# An antibody against human RecQ-mediated genome instability protein 2

The binder, an antibody Fv, covers a patch of strands and loops on human RecQ-mediated genome instability protein 2. Arginines and acidic side chains lie close together there, beside exposed backbone and nonpolar spots of methionine, valine and proline.

Target sequence: AAAADSFSGGPAGVRLPRSPPLKVLAEQLRRDAEGGPGAWRLSRAAAGRGPLDLAAVWMQGRVVMADRGEARLRDPSGDFSVRGLERVPRGRPCLVPGKYVMVMGVVQACSPEPCLQAVKMTDLSDNPIHESMWELEVEDLHRNIP

Starting antibody: VH: QVQLQESGPGLVKPSETLSLTCTVSGFSVSDYNLHWVRQAPGKGLEWLGVIYIDGSTLYNTPFTSRLTISVDTSKNQFSLKLSSVTAADTAVYYCARMHDFALDHWGQGTLVTVSS VL: EIVLTQSPDFQSVTPKEKVTITCRASQSLRFYVHWYQQKPDQSPKLLIKHASELQSGIPSRFSGSGSGTDFTLTINSLEAEDAATYYCQQAYDAHLTFGQGTKLEIK

Computed backbone of the complex, before any changes:
């Protein structure tokens, strides 16, 4: 069973997640996430496995819509939104449709559309292999978690 | 209070450039994606384009070669230029702000007639 | 190029009736559709966001539903001031498009 979530709030005011970030697709959050803020978990009951903590996640997607500090991204499974991009390093240049990005973020909501608060952001547009491999990377990760 | 107001000449000659300015209040042009939409008399709404917070633009396909949208942050304004106009460009032109991915505030519109 | 087709183009309606306007998309939009009301000689006004979210300040007689390719705007008990043209708009793609409009007139 997962340990109780703890959040230190260090000198810079940053809250660090207890669990390592998972790679996920948008539909996994929409379909399989349970709980709520501070206690999100990813259900694996359909595969006969125990749930995984969703303290923070890695997601990738192409920017399909952008709006004041927020972007809607699209991965192979569906759409998700990311907030707070204006406050993370290199986030503002990613508020333009057509960019392909990787985001580490804290899950804010899962339905009807997953939503993240951004913590880190990376523009991956320069190498198209990232987009072509992402679904396989996520699948491989989840296959190998006991 | 959020307001947008279009201004510019109401009459433009064929082949010339249509130029409009949208003056906004209640928000900064640097904080929102800003759109132009037009409506020919008796017709529906036609999206023209957007300028994003970073200054980049996206234009509707038929207008790619003729349309320029720009922003002037010091005046809290953004503008539209449409070159080589014809009678088909006669329309009411609206500026609008995007929030929560919807056009939540619109100007009152200004009619531009293209005629000799 | 996402095409939105509204139905009907025009409808003459009686006050207090329930009115339904449909918007059909050329591809799945999931729930990324907005609805606008445009009264004569006025600018458009946002009514519904994301298929079903009522915009602040809009009367509760308005509602939206649908997902995928089929979307509906409903006016539950029509009032005289609801005579207007109604537009759906997709926000699935950054290249925004509108439906052709549905004009409602009061009998």
């Amino acid at each position: 069973a997962a340990a109780a979530d703890s959040f230190s709030g260090g000198p810079a005011g940053v809250r660090l997640p207890r669990s390592p970030p998972l790679k996920v697709l948008a539909e996994q959050l929409r379909r399989d996430a349970e709980g709520g803020p501070g206690a999100w978990r990813l259900s694996r009951a359909a595969a006969g496995r125990g749930p995984l903590d969703l303290a923070a996640v890695w997601m990738q997607g192409r920017v399909v819509m952008a709006d004041r500090g927020e972007a809607r991204l699209r991965d192979p499974s569906g759409d998700f939104s990311v907030r707070g991009l204006e406050r993370v390093p290199r986030g503002r240049p990613c508020l333009v449709p057509g960019k392909y990005v990787m985001v580490m973020g804290v899950v804010q909501a899962c339905s009807p559309e997953p939503c993240l608060q951004a913590v880190k952001m990376t523009d991956l547009s320069d190498n198209p292999i990232h987009e072509s491999m992402w679904e396989l990377e996520v699948e491989d990760l989840h296959r190998n978690i006991p | 209070q959020v307001q947008l107001q279009e201004s510019g000449p109401g009459l433009v000659k064929p082949s010339e450039t249509l130029s409009l300015t949208c003056t906004v209040s209640g928000f900064s042009v640097s904080d929102y994606n800003l759109h132009w939409v037009r409506q020919a008399p008796g017709k529906g709404l036609e999206w023209l384009g957007v300028i994003y917070i970073d200054g980049s633009t996206l234009y509707n396909t038929p207008f790619t070669s003729r349309l320029t949208i720009s922003v002037d942050t010091s005046k809290n304004q953004f503008s539209l230029k449409l070159s080589s106009v014809t009678a088909a460009d006669t329309a009411v032109y609206y500026c609008a702000r995007m929030h929560d991915f919807a056009l939540d505030h619109w100007g009152q519109g200004t009619l531009v007639t293209v005629s000799s | 190029e996402i095409v939105l087709t509204q139905s009907p183009d025009f409808q003459s309606v009686t006050p207090k009736e329930k009115v339904t306007i449909t918007c059909r998309a050329s591809q799945s939009l999931r729930f990324y559709v907005h609805w606008y009301q445009q009264k004569p000689d006025q600018s458009p006004k946002l009514l519904i966001k994301h298929a079903s979210e009522l915009q602040s300040g809009i009367p509760s007689r308005f509602s939206g539903s649908g997902s995928g390719t089929d979307f509906t705007l409903t006016i539950n008990s029509l009032e005289a001031e609801d005579a207007a043209t109604y537009y759906c708009q997709q926000a699935y793609d950054a290249h925004l498009t509108f439906g052709q409009g549905t004009k409602l007139e009061i009998k």

All structures and outcomes here are computed predictions, not measurements. Antibody residues carry H: or L: for the heavy or light chain and are numbered sequentially along each; target residues have no prefix. Each design modifies the parent sequence, meaning the best so far.

## The strands around M65 and R72

Q: H:D54 rests on V96, H:M98 on M65, and L:Y32 lies against R72 while hydrogen-bonding to E113. What do H:D54F, H:M98N and L:Y32E do together?

A: They are predicted to diminish binding. H:F54 moves onto R92 and P93, H:N98 loses M65, and L:E32 forms a salt bridge with R72 but sits near E113. Lost packing and repulsion between the glutamates may both contribute.

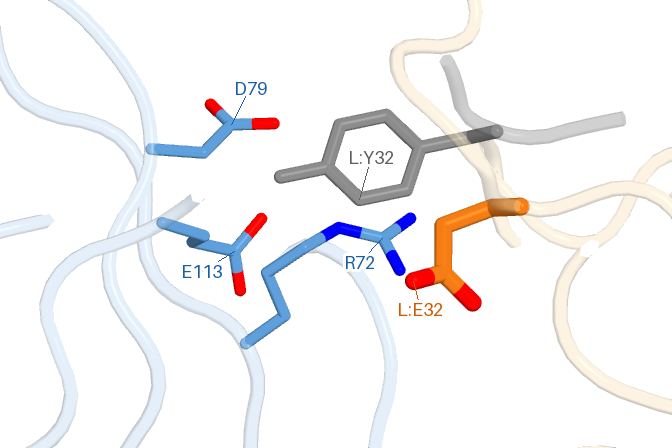
L:Y32E near R72, D79 and E113, with the old side chain gray, the new one orange and target residues blue. Only one of the repeated predictions is pictured each time, with dashes for its possible hydrogen bonds; some don't hold up in repeat predictions, and the text doesn't count them.

Q: L:D93 only grazes V64, M65 and R72. Does L:D93E matter?

A: It is predicted to be harmless but no better, so the parent sequence stays. The longer acid remains just as peripheral, which probably explains the tie.

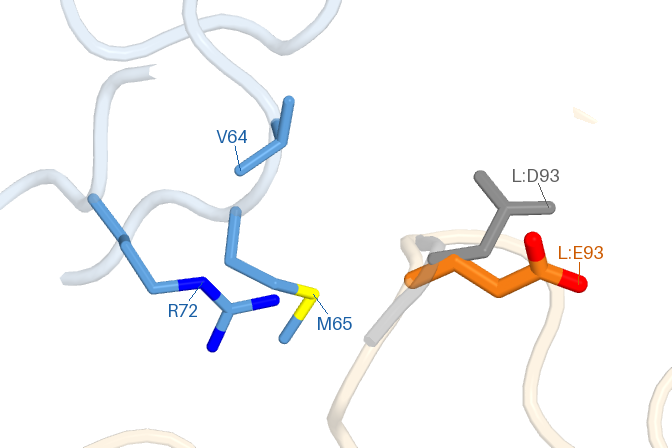
L:D93E beside V64, M65 and R72.

Q: H:M98 contacts M65, H:D100 makes a backbone hydrogen bond to D67, and L:D93 skims the surface. What about H:M98V, H:D100H and L:D93Q?

A: This design scores below the parent sequence. H:H100 adds a hydrogen bond to E70, but H:V98 loses M65, and the backbone bonds from H:F101 to D67 and L:Y92 to R72 disappear. Those losses plausibly outweigh the gain.

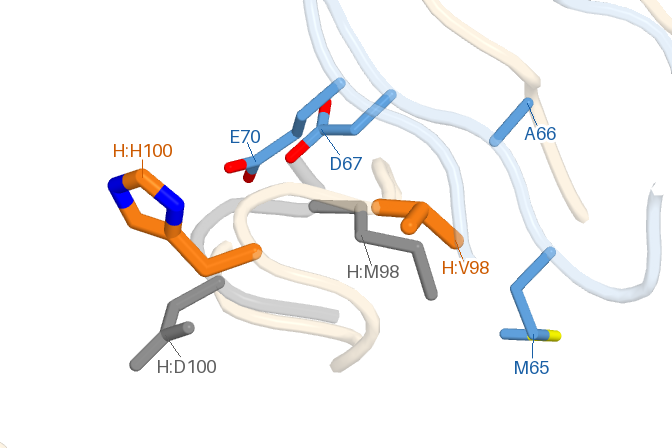
H:D100H and H:M98V with M65, A66, D67 and E70.

## CDR-H3 and the turn at R68

Q: H:H99 hardly reaches D67. How does H:H99D fare?

A: It scores slightly above the parent sequence and takes its place. H:D99 forms a salt bridge with R68, and H:M98 gains contact with D67. Repulsion between the new aspartate and D67 may limit the benefit.

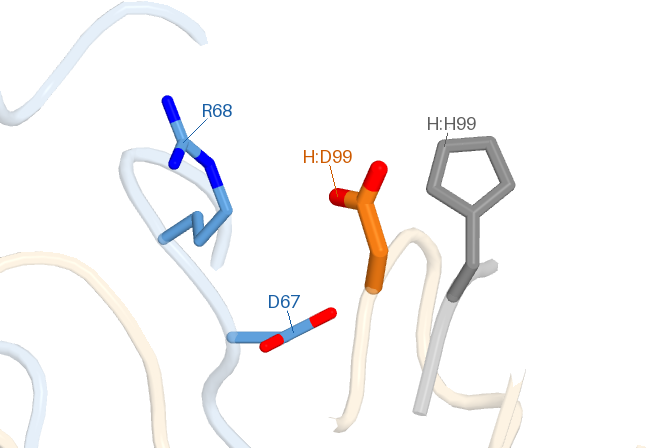
H:H99D beside D67 and R68.

Q: H:Y52 touches P97, H:M98 touches M65 and D67, H:F101 covers M65 through D67 and E70, and L:Y92 hydrogen-bonds to R72 and R74. What follows from H:Y52M, H:M98K, H:F101R and L:Y92R?

A: The set is predicted to be severely damaging. The antibody can no longer be placed reliably, so its new contacts are unknown. Putting positive charges where uncharged side chains sat, on a surface bearing several arginines, is a plausible cause.

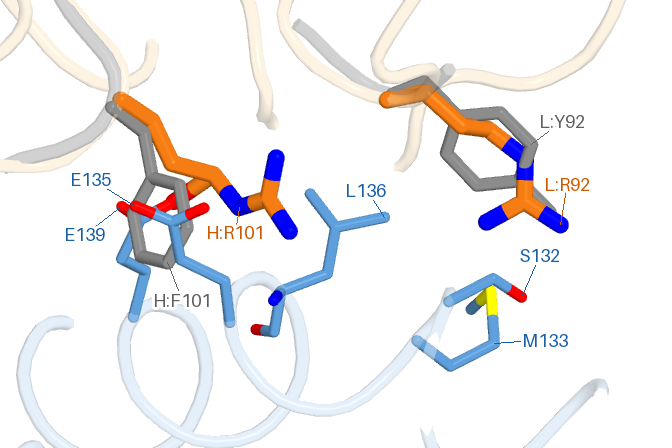
H:F101R and L:Y92R near S132, M133, E135, L136 and E139, with the old binder laid onto the new pose.

Q: H:D31 and L:A91 make backbone bonds to R68 and R72 respectively, H:M98 touches M65 and D67, and H:D99 pairs with R68. What happens with H:D31Q, H:M98E, H:D99K and L:A91M?

A: The design scores far below the parent sequence, and its pose is too uncertain to interpret. H:E98 might repel D67 and H:K99 might repel R68, but no replacement can be singled out.

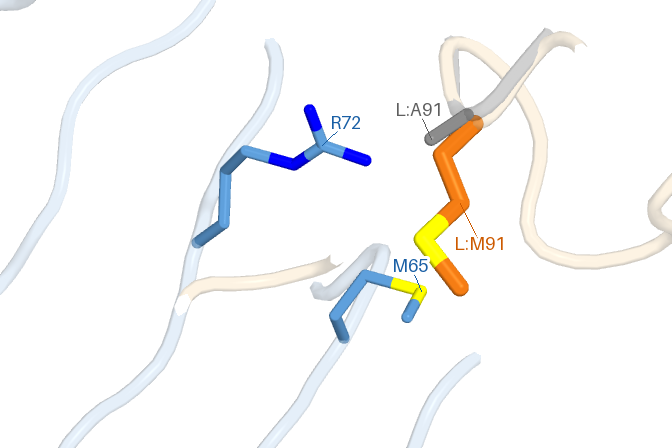
L:A91M near M65 and R72, with the old binder overlaid on the new pose.

Q: H:D54 now brushes V96, H:D99 sits between D67 and R68, and L:A91 has its backbone bond to R72. How do H:D54A, H:D99F and L:A91S compare?

A: Together they are predicted to boost binding, and all three enter the parent sequence. H:F99 lies against R68, L:Y92 gains packing with R72, and H:A54 and L:S91 make only glancing contact. A ring may suit the flat face of arginine without repelling D67, though this design does not isolate that effect.

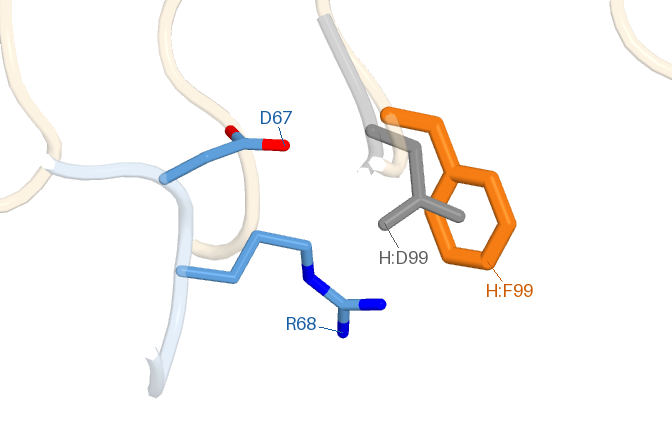
H:D99F with D67 and R68.

## CDR-L3 and the flanking loops

Q: L:D93 lightly touches M65 and R72. What does L:D93E do in this background?

A: It scores about level with the parent sequence and is not kept. The glutamate stays at the margin, suggesting that the acid's length matters little.

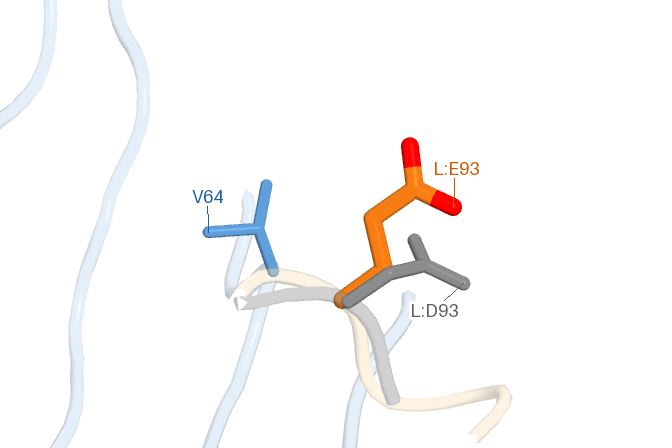
L:D93E next to V64.

Q: H:A54 skims R92, P93 and V96, H:L58 has no consistent contact, and L:D93 grazes M65 and R72. What comes of H:A54D, H:L58Y and L:D93E?

A: The combination is predicted to be harmful. H:D54 meets V96 and forms a salt bridge with K99, while H:Y58 finds no lasting partner. Across the interface, L:Y32 loses its packing with R72 and L:Y92 its bond to R74. These mixed changes do not clearly explain the result.

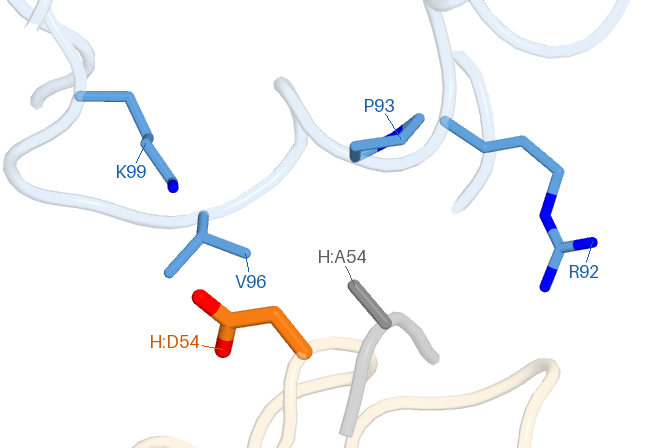
H:A54D among R92, P93, V96 and K99.

Q: H:D100 has its backbone bond to D67, L:R30 forms a salt bridge with E113, and H:A54 and L:D93 touch the target only lightly. What about H:A54D, H:D100N, L:R30K and L:D93E?

A: These are predicted to be slightly advantageous, and all are carried forward. The pose shifts: H:N100 keeps its bond and settles against G69 and E70, H:F99 adds G69 and E86, and H:F101 adds A71. L:K30 preserves the salt bridge, and H:D54 rests on V96. Removing a negative charge near D67 and E70 may let CDR-H3 sit closer, but the gain belongs to the whole set.

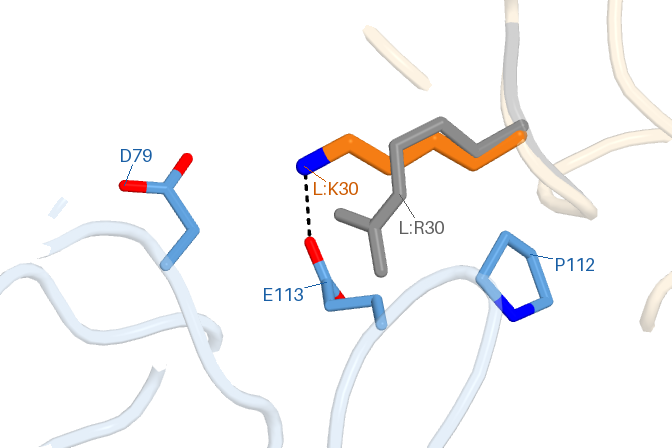
L:R30K near D79, P112 and E113, with the old binder superimposed on the new pose.

Q: L:H95 makes no persistent contact with the target. What does L:H95P do?

A: It is predicted to diminish binding sharply. The proline has no regular contact either, yet H:F99 loses G69 and E86, and H:N100 loses E70. Proline restricts the backbone, so it may reshape CDR-L3 and disturb the neighbouring CDR-H3.

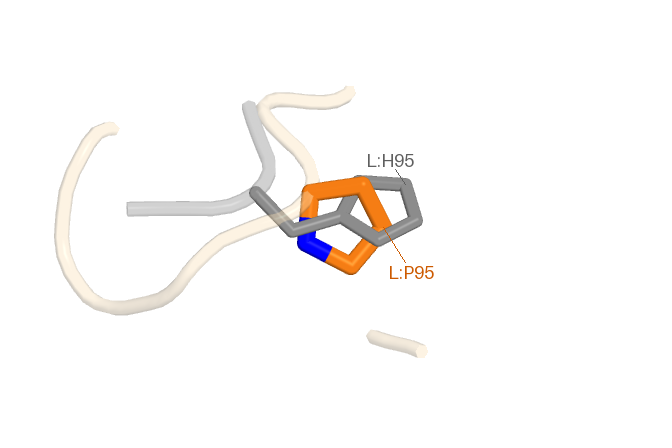
L:H95P, with the old binder laid onto the new pose and no target residue close enough to draw.

## Around R68, G69 and E86

Q: H:F99 lies against R68, G69 and E86. How does H:F99D fare?

A: It scores far below the parent sequence. The pose moves, leaving H:D99 near the like charge of D67 without its earlier salt bridge to R68. This single replacement shows the predicted value of phenylalanine here, probably from packing that aspartate cannot supply.

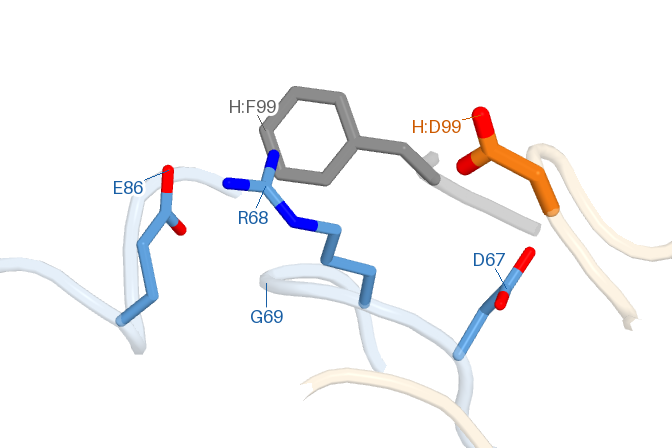
H:F99D with D67, R68, G69 and E86.

Q: H:D31 pairs with R90, H:F99 covers R68, G69 and E86, and L:E93 and L:A94 brush M65. What results from H:D31E, H:F99Y, L:E93A and L:A94Y?

A: They are predicted to be very harmful. In a shifted pose, L:Y94 reaches P97, but H:E31 loses R90 and H:Y99 merely grazes D67. The added hydroxyl may not fit where phenylalanine sat, although the other replacements could equally drive the shift.

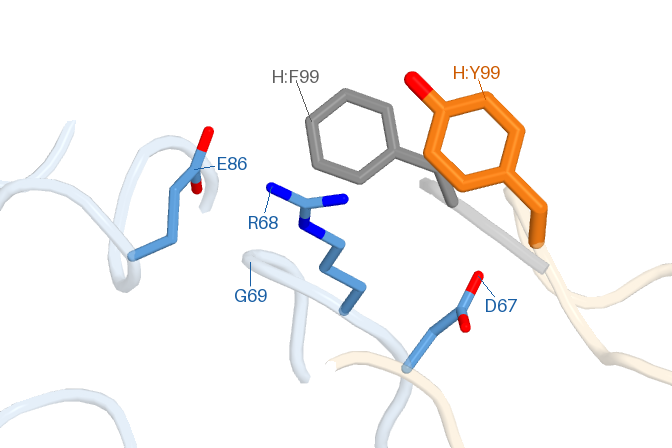
H:F99Y with D67, R68, G69 and E86.

Q: H:F99 holds the same patch, L:K30 pairs with E113, L:Y32 contacts R72 and E113, and L:S91 skims M65. What about H:F99G, L:K30R, L:Y32K and L:S91A?

A: This design scores far below the parent sequence. The antibody shifts, and H:G99 has no side chain to replace the ring. L:K32 pairs with E113 but lies against the positive R72, while L:R30 approaches the target's own R30. Lost packing and repulsion probably outweigh the backbone bond that L:A91 regains with R72.

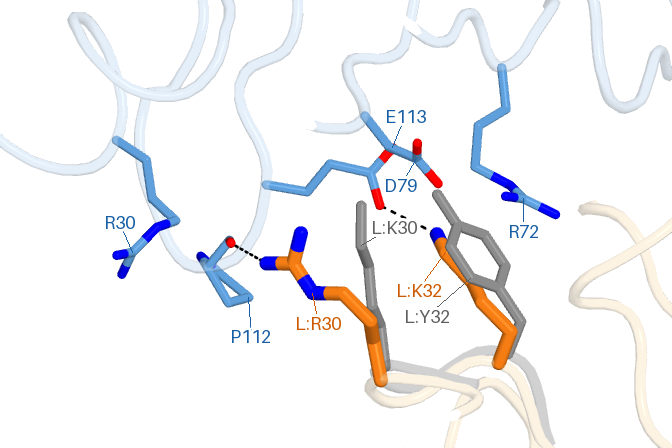
L:Y32K and L:K30R near target residues R30, R72, D79, P112 and E113, with the old binder overlaid on the new pose.

Q: H:Y32 leans on R68. What does H:Y32W change?

A: The replacement is predicted to be damaging. Tryptophan still meets R68, but packing is lost between L:H50 and R83 and between L:Y92 and R72. The larger ring may subtly alter how the light chain sits; its own contacts do not explain the drop.

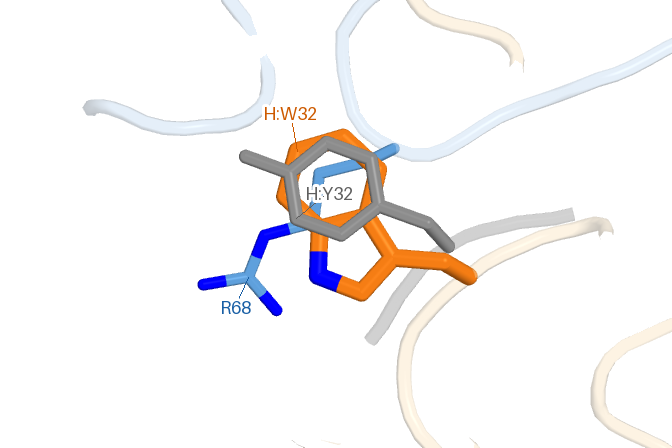
H:Y32W against R68.

## The whole interface

The best design carries H:H99F, H:D100N, L:R30K, L:A91S and L:D93E. It scores far above the starting antibody, with a confidently predicted interface.

Final antibody: VH: QVQLQESGPGLVKPSETLSLTCTVSGFSVSDYNLHWVRQAPGKGLEWLGVIYIDGSTLYNTPFTSRLTISVDTSKNQFSLKLSSVTAADTAVYYCARMFNFALDHWGQGTLVTVSS VL: EIVLTQSPDFQSVTPKEKVTITCRASQSLKFYVHWYQQKPDQSPKLLIKHASELQSGIPSRFSGSGSGTDFTLTINSLEAEDAATYYCQQSYEAHLTFGQGTKLEIK

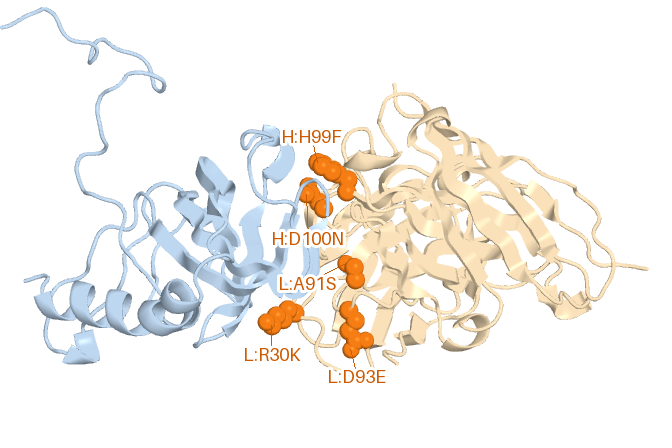
The final complex, with the target pale blue, the binder pale orange and side chains that differ from the start as orange spheres.

The predictions favor an uncharged, partly aromatic CDR-H3 tip across M65 to A71. The clearest case is phenylalanine at H:99, against R68, G69 and E86. Beside it, H:M98 rests on D67, and H:N100 and H:F101 combine packing with backbone bonds to D67, though these positions change only in combination with others.

Around that core, they favor complementary charges: H:D31 with R90, L:K30 with E113 and L:E53 with R83. Tyrosines lie along arginines, H:Y32 on R68 and both L:Y32 and L:Y92 on R72, while L:H50 hydrogen-bonds to E70 and R83. Either acid is tolerated at L:93.

They disfavor proline at L:95, tryptophan at H:32 and trading the H:99 ring for aspartate. With less certainty, they also argue against replacing H:M98, placing arginine at H:101 or L:92, or putting either charge at L:32, where R72 and E113 each stand ready to repel one sign.